Researcher: The target is a polyketide cyclase from Bacteroidales, possibly just one domain of it: MAKYESSVKQVNAPVERVYSVISDLERLRPVIEMAQNNEMIKEKLREAGQDPAQLEKLKDMNLTSDRVSFPAPMVGEVAVAIIEREENKCVKFETEKSPIDANLWIQVLPVTDTTSKMRVTLKADLNPMMKMILGSKLEKGIDQFADMLCMLPYNFI

The starting binder is a nanobody: QVQLVETGGGLVQAGGSLRLSCAASGNISRILIMGWFRQAPGKQRELVAAIDIGLIAKYADSVKGRFTISRDNTKGSVYLQMNSLKPEDTAVYYCAAVSLLSPGRVRWYWGRGTQVTVSS

The two are predicted to dock like this:
Amino acid sequence: MAKYESSVKQVNAPVERVYSVISDLERLRPVIEMAQNNEMIKEKLREAGQDPAQLEKLKDMNLTSDRVSFPAPMVGEVAVAIIEREENKCVKFETEKSPIDANLWIQVLPVTDTTSKMRVTLKADLNPMMKMILGSKLEKGIDQFADMLCMLPYNFI
Amino acid sequence: QVQLVETGGGLVQAGGSLRLSCAASGNISRILIMGWFRQAPGKQRELVAAIDIGLIAKYADSVKGRFTISRDNTKGSVYLQMNSLKPEDTAVYYCAAVSLLSPGRVRWYWGRGTQVTVSS
Repeated sequence: MAKYESSVKQVNAPVERVYSVISDLERLRPVIEMAQNNEMIKEKLREAGQDPAQLEKLKDMNLTSDRVSFPAPMVGEVAVAIIEREENKCVKFETEKSPIDANLWIQVLPVTDTTSKMRVTLKADLNPMMKMILGSKLEKGIDQFADMLCMLPYNFI
Repeated sequence: QVQLVETGGGLVQAGGSLRLSCAASGNISRILIMGWFRQAPGKQRELVAAIDIGLIAKYADSVKGRFTISRDNTKGSVYLQMNSLKPEDTAVYYCAAVSLLSPGRVRWYWGRGTQVTVSS
């Protein structure tokens, strides 16, 4: 299993707000929609060295409380589900439909009464050609995903 | 139902060059990644180079700067240009492809291999 971790990211929201959104993916949808219409969030992504066009990929997601699916080129529907919830600490995802078997953790911790920190970890079972091709893309992509998550407007829902 | 056929192997002097070709036939539209493996006598098969459908190529450290992989998605062909060959490159070279069989499932396909012999 290959392991990829983001750096630790600051979130300008209490840990309870962040957890309530990431642990119930129906709550995530309106937060993402707000972010997609917010030029300040897009500019903060650019300042972090990220491409704000990545927010547009989130439009294609189908979300339930515990499941997300999206179309992927050549693969068809890819799906992941929440399989573990640790209140105010961690949400664990596992692939349901994917050419790659993987788990993803979103870990959160309080910093102040109004701020928290977050890290994203991916463990994936990659065949040798996928590891050779995808390894650096996955490492960078996990860090970009964490950047996008930490910049979402958790306080406005 | 993908078949892979390698050509271009042979005997070459150290410092020389060879170009390997691999033609894929059958249901080639589902191929995600193509690549080259090699196996020297008494050794495990090792990945040499891989290239995805977006033409992103990656190489084993032992061949970087000397080998170039390329791919024609329309023909379903993959190529390996091998320059500055060393006796250590002597092996049977296998074309490989990873194809999407069904959602969540991938399948490997392998060619029969082509012998490359580098004399000192």

How does it sit on the target?

Modeller: All structures and binding effects here are computed predictions, with no experimental measurements behind them. Numbering runs sequentially along each chain, without an antibody scheme.

The nanobody gathers around a hydrophobic target helix bearing Pro128, Met129, Met130, Met132 and Ile133. Target Met129 is central, meeting binder Ile33 in CDR1, Ala50 in CDR2, Val98 and Trp108 in CDR3, and framework Phe37 and Leu47. Binder Asp52 forms a salt bridge with target Lys137. Binder Leu32 and Ile53 rest against target Met74, while binder Leu100 and Val106 meet target Val75 and Pro99, respectively.

Researcher: What does A96F+V98I do?

Modeller: It is predicted to be severely damaging. In CDR3, binder Ala96 grazes target Met129 and Val98 lies against it. The variant cannot be placed reliably, so its contacts are unknown. Enlarging both side chains may leave too little room for the methionine.

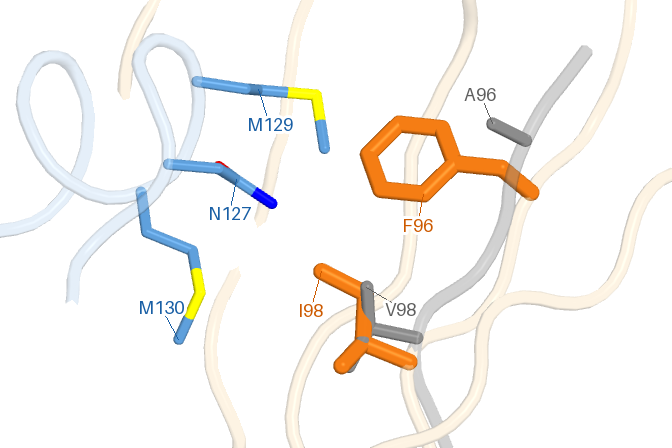
A96F+V98I is shown near target Asn127, Met129 and Met130, with old side chains gray, new ones orange and target residues blue. Dashes in these pictures mark polar contacts in a single prediction; the text goes by what most predictions agree on, which may be fewer bonds.

Researcher: How about I31A+G35Q, in CDR1?

Modeller: Computed binding goes down sharply. Binder Ile31 has no consistent target contact, and Gly35 just reaches target Met129. No dependable pose emerges for the variant. Glutamine might fill space that glycine leaves open, though losing the isoleucine could also disturb the loop.

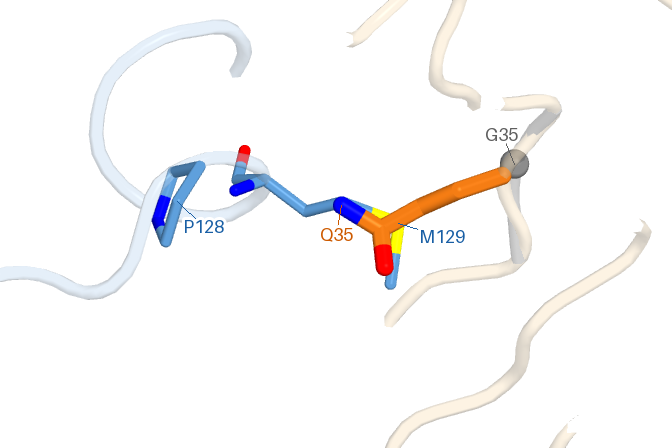
G35Q is overlaid on the baseline pose beside target Pro128 and Met129.

Researcher: And R30V+D52F?

Modeller: It scores far below the baseline. Binder Arg30 has no steady partner, but Asp52 contacts target Ile133 and pairs with Lys137. Phenylalanine cannot keep that salt bridge and is much bulkier. With the variant's placement uncertain, crowding is only a possible explanation.

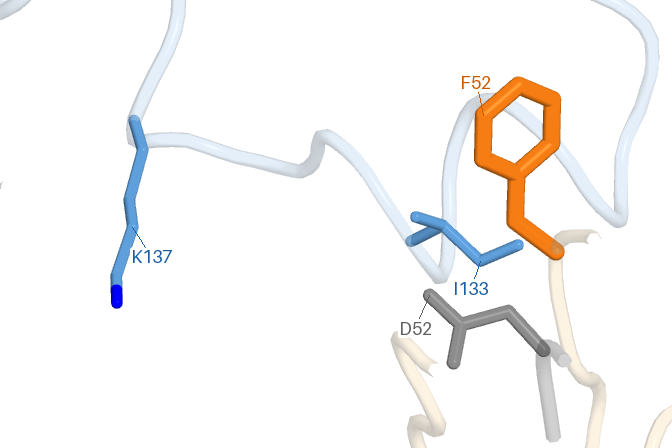
D52F is shown with target Ile133 and Lys137.

Researcher: What happens with I33Y+D52S?

Modeller: It is predicted to be advantageous and becomes the baseline. Binder Tyr33 keeps the contacts with target Met129 and Met130 and adds Ile133. Binder Ser52 stays against target Ile133 without the Lys137 salt bridge, while binder Phe37 loses target Met129. The bridge therefore seems dispensable, although neither mutation can be credited alone.

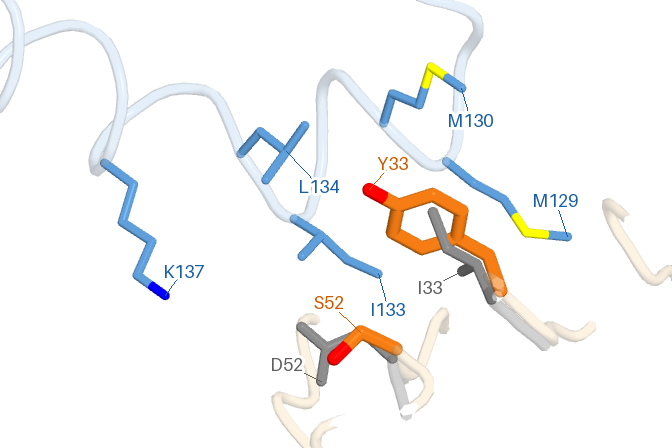
I33Y+D52S is shown with target Met129, Met130, Ile133 and Lys137.

Researcher: What about A50Q+I53M, in CDR2?

Modeller: This is expected to be a much weaker binder. Binder Ala50 nestles against target Met129 and Ile133, and binder Ile53 meets target Met74. The variant has no trustworthy pose, but a long polar glutamine plausibly fits poorly where a methyl group meets two hydrophobic side chains.

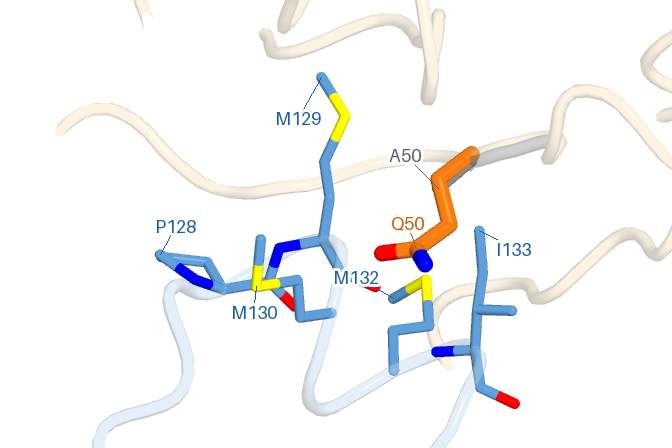
A50Q is overlaid on the baseline pose near target Met129, Met132 and Ile133.

Researcher: How does A96I+P103Q fare?

Modeller: It is predicted to destabilize the complex greatly. Binder Ala96 and Pro103 only brush target Met129 and Val75, respectively, and the variant's contacts cannot be assigned. As with phenylalanine, a bulky residue at binder position 96 may crowd the methionine.

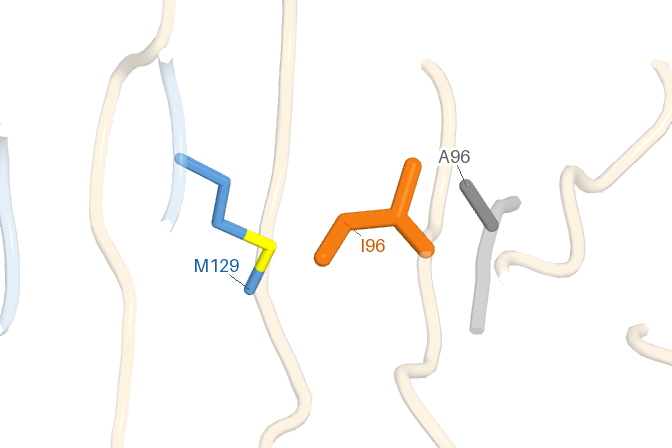
A96I is shown beside target Met129.

Researcher: And Y33M+L100R?

Modeller: Computed binding goes down. Binder Met33 touches target Met129, Met130 and Ile133 as tyrosine does, and binder Arg100 keeps leucine's contact with target Val75. Binder Phe37 and Val98 even gain contact with target Met129. The contacts don't explain the decline, though a charge beside hydrophobic valine could be costly.

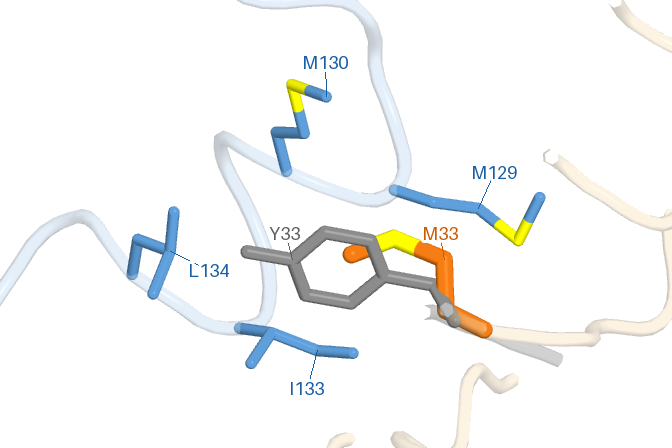
Y33M is shown with target Met129, Met130, Ile133 and Leu134.

Researcher: What comes of Y33I+P103D?

Modeller: It is expected to be a much stronger binder, and both mutations carry forward. The restored binder Ile33 covers target Met129, Met130 and Ile133. Binder Asp103 has no steady partner, whereas proline grazes target Val75. Elsewhere, binder Phe37 gains target Pro128 and Met129, and binder Ala96 closes on that methionine. The helix may seat better beside the smaller isoleucine, or aspartate may reshape CDR3; their effects cannot be separated.

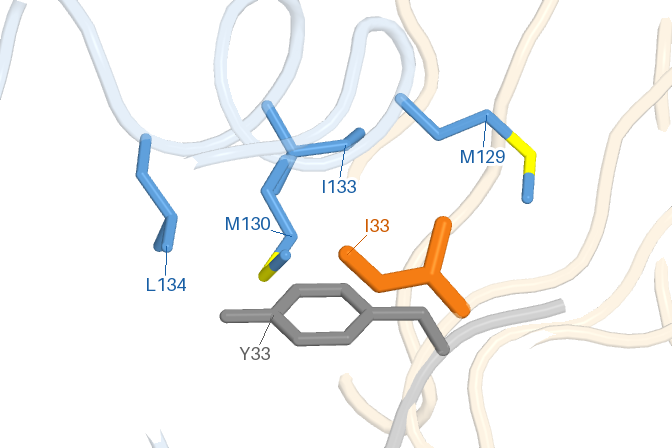
Y33I is shown with target Met129, Met130, Ile133 and Leu134.

Researcher: What does G35F+I51T do?

Modeller: It scores far below the new baseline. Binder Gly35 and Ile51 have only glancing contacts with target Met129 and Ile133, respectively. The variant finds no convincing placement, perhaps because the aromatic ring occupies space the helix needs.

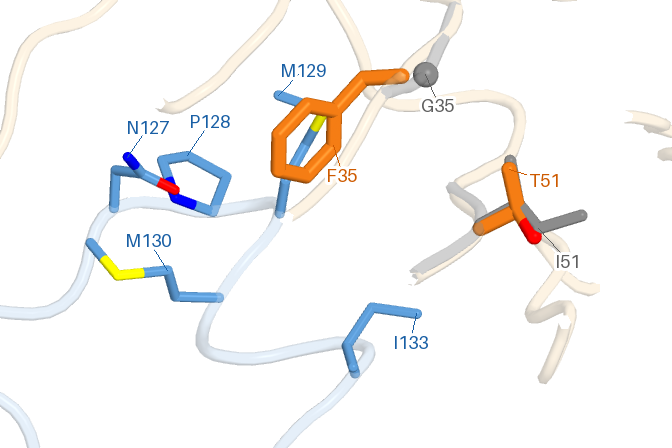
G35F+I51T is overlaid on the baseline pose near target Pro128, Met129 and Ile133.

Researcher: How about S52R+L100Y?

Modeller: The pair is predicted to be highly damaging. In this baseline, binder Ser52 skims target Ile133, while binder Leu100 lies against target Met74 and Val75. New contacts are too uncertain to describe. Arginine could be repelled by target Lys137, and tyrosine could be too large for leucine's place.

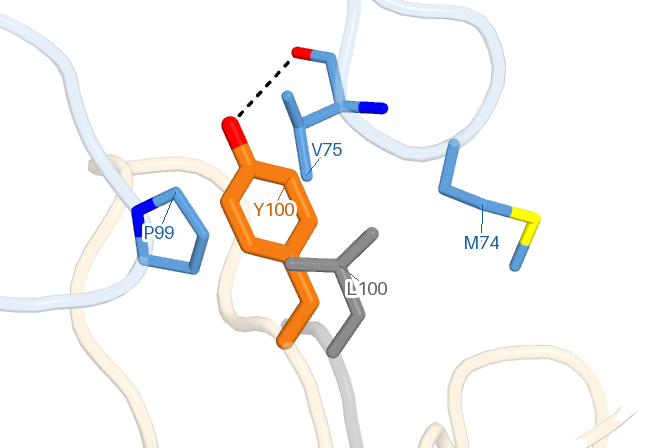
L100Y is shown with target Met74, Val75 and Pro99.

Researcher: And A97L+R105L, in CDR3?

Modeller: Computed binding goes down steeply. Binder position 97 remains at the fringe of target Met129. Binder Arg105, however, hydrogen-bonds to the backbone of target Ser98 and forms a salt bridge with Asp101, and leucine can do neither. Binder Val106 also loses its backbone hydrogen bond with target Pro99, and binder Leu32 leaves target Met74. This suggests that the polar links help anchor CDR3.

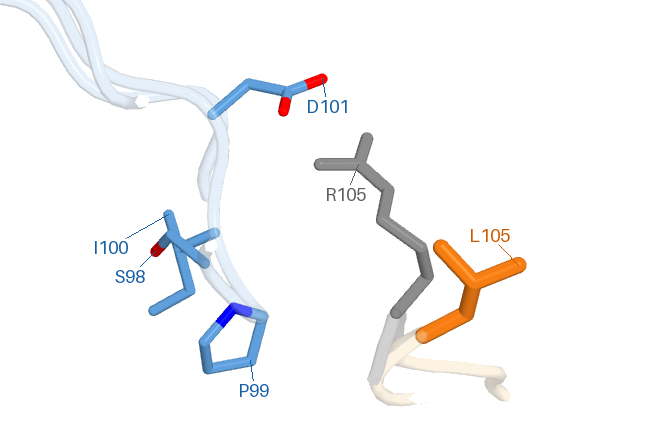
R105L is shown with target Ser98, Pro99, Ile100 and Asp101.

Researcher: What happens with L32S+I56D?

Modeller: It is expected to bind much more weakly. Binder Leu32 rests on target Met74, a hydrophobic contact that the small, polar serine loses. Binder position 56 stays marginal to target Ile133 and Lys137, so aspartate brings no compensating salt bridge.

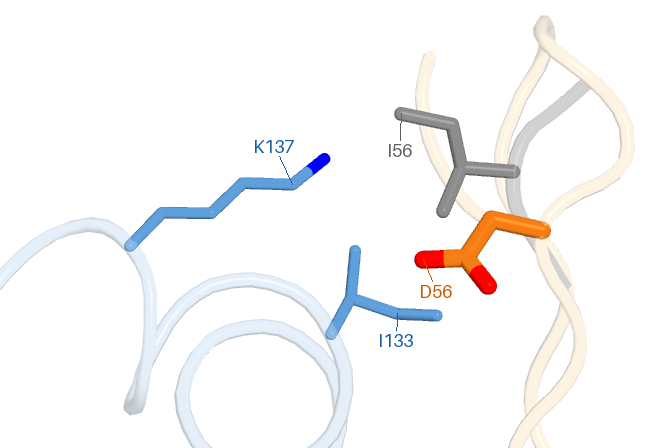
I56D is shown near target Ile133 and Lys137.

Researcher: What about G35N+I51V?

Modeller: It is predicted to be strongly destabilizing. Binder Gly35 and Ile51 lightly touch target Met129 and Ile133, respectively, and the variant has no reliable pose. Since isoleucine to valine is conservative, suspicion falls again on adding a side chain at position 35.

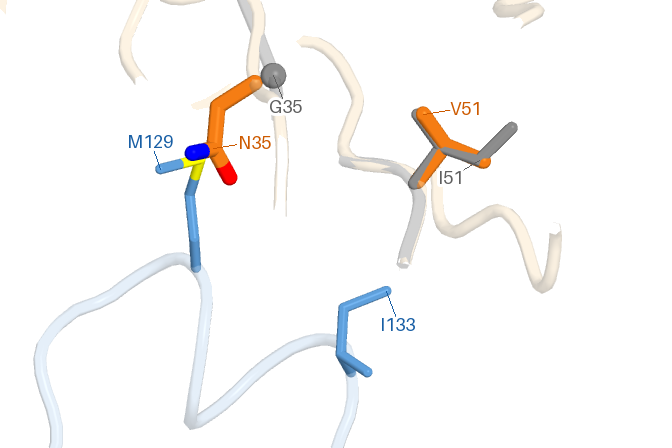
G35N+I51V is overlaid on the baseline pose beside target Met129 and Ile133.

Researcher: How does Y59S+G104R fare?

Modeller: It scores below the baseline. Binder position 59 still grazes target Met132. Where binder Gly104 skims target Ser98 and Pro99, arginine hydrogen-bonds to the backbones of target Val75, Glu77 and Lys97. Other contacts form too, but binder Phe37, Ala96 and Leu100 lose target Pro128, Met129 and Met74, respectively. The new hydrogen bonds may come at the expense of the central fit.

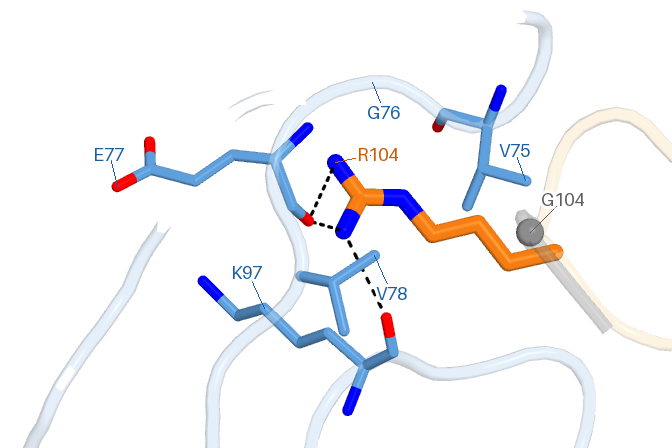
G104R is shown with target Val75, Glu77 and Lys97.

Researcher: And L32S+V106T?

Modeller: Computed binding falls a long way. Binder Ser32 keeps only a trace of leucine's contact with target Met74. Binder Thr106 still touches target Pro99, but lacks valine's backbone hydrogen bond to it and its contact with target Met130. Among other shifts, binder Arg105 loses its bond to target Ser98. Both mutations add polarity against hydrophobic partners, which probably suits them poorly.

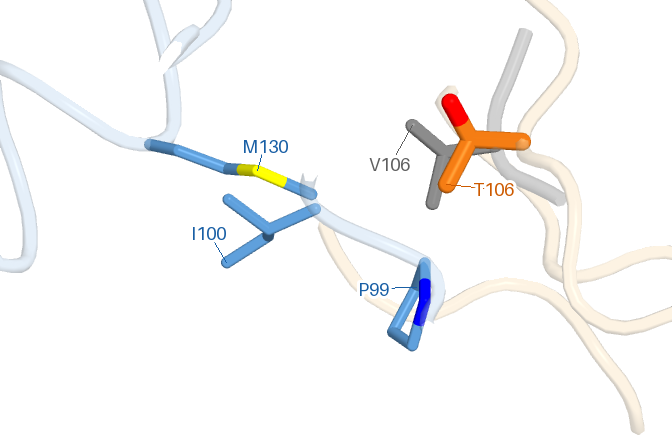
V106T is shown with target Pro99, Ile100 and Met130.

Researcher: What does A96S+W108L do?

Modeller: It is predicted to stabilize the complex and becomes the baseline. Binder Ser96 keeps alanine's contact with target Met129. Binder Leu108 retains target Asn127 but gives up tryptophan's contacts with Pro128 and Met129. Meanwhile, binder Ser52, Val98 and Arg105 settle against target Ile133, Met129 and Ile100, respectively. Removing the large ring may let the surfaces fit more closely, though serine could contribute too.

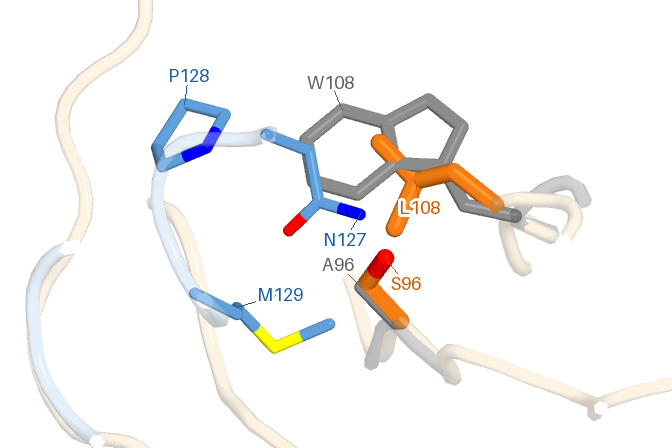
A96S+W108L is shown with target Asn127, Pro128 and Met129.

Researcher: How about S96L+R105P?

Modeller: It is predicted to be very damaging. Binder Leu96 still meets target Met129. Binder Pro105 merely touches target Asp101, losing arginine's salt bridge there, its hydrogen bond to Ser98 and its contact with Ile100. Binder Leu108 also leaves target Asn127. Lost polar links, proline's rigid backbone and bulk at position 96 could all contribute.

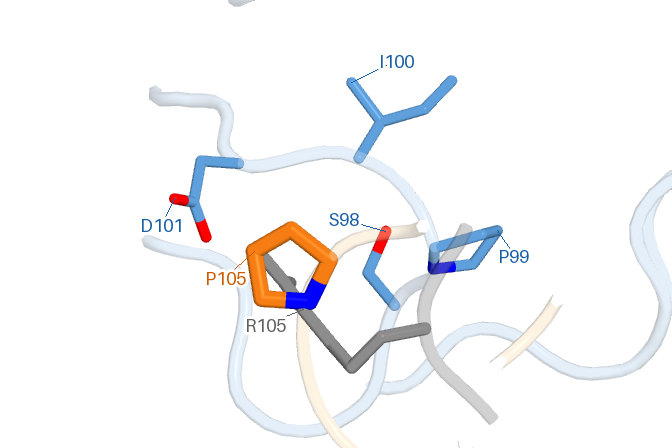
R105P is shown with target Ser98, Pro99, Ile100 and Asp101.

Researcher: And I51M+L100I?

Modeller: It is predicted to be tolerated, scoring about level with the baseline, which stays unchanged. Binder position 51 remains peripheral to target Ile133. Binder Ile100 touches target Met74 and Val75 more lightly than leucine, and binder Arg105 loses target Ile100. Binder Arg30 gains target Met74, possibly offsetting those losses.

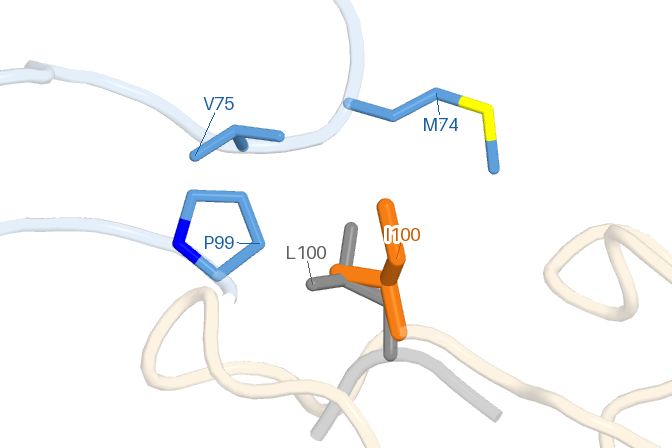
L100I is shown with target Met74, Val75 and Pro99.

Researcher: Which design comes out best overall?

Modeller: The one carrying D52S+A96S+P103D+W108L, with position 33 back at isoleucine. Its computed binding is far above the start, and its interface is confidently predicted. Its sequence is: QVQLVETGGGLVQAGGSLRLSCAASGNISRILIMGWFRQAPGKQRELVAAISIGLIAKYADSVKGRFTISRDNTKGSVYLQMNSLKPEDTAVYYCSAVSLLSDGRVRLYWGRGTQVTVSS

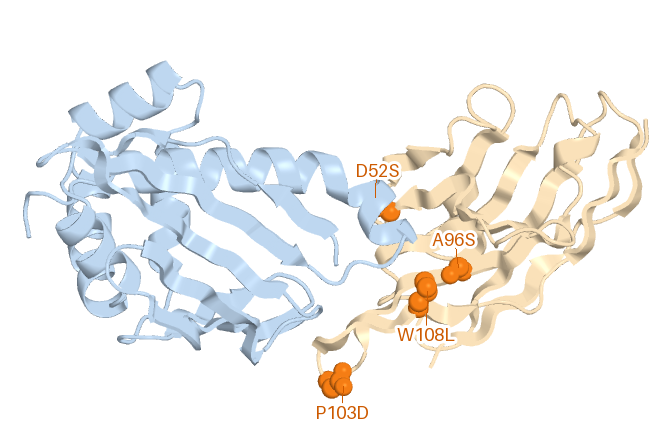
The final complex is shown with the target pale blue, the binder pale orange and side chains that differ from the start as orange spheres.

Researcher: What does this target want from a binder?

Modeller: The predictions favor a roomy hydrophobic cradle for target Met129 and its helix, built from binder Ile33, Phe37, Leu47, Ala50 and Val98, with Lys58 alongside. They favor small binder residues around it: glycine at 35, alanine at 50, serine at 52, and alanine or serine at 96. At 108, leucine can replace tryptophan, at least together with Ser96.

Beyond the helix, they favor aliphatic side chains at binder positions 32 and 100 for the target's Met74 and Val75 patch. Binder Arg105 supplies a positive charge for target Asp101 and a hydrogen bond to Ser98, while binder Val106 pairs its backbone with target Pro99.

Because the mutations come in pairs, these preferences are inferences. The predictions argue against bulk at binder positions 35, 50, 52 and 96, polar replacements at 32 and 106, removing Arg105, and adding peripheral hydrogen bonds at the cost of the fit around target Met129.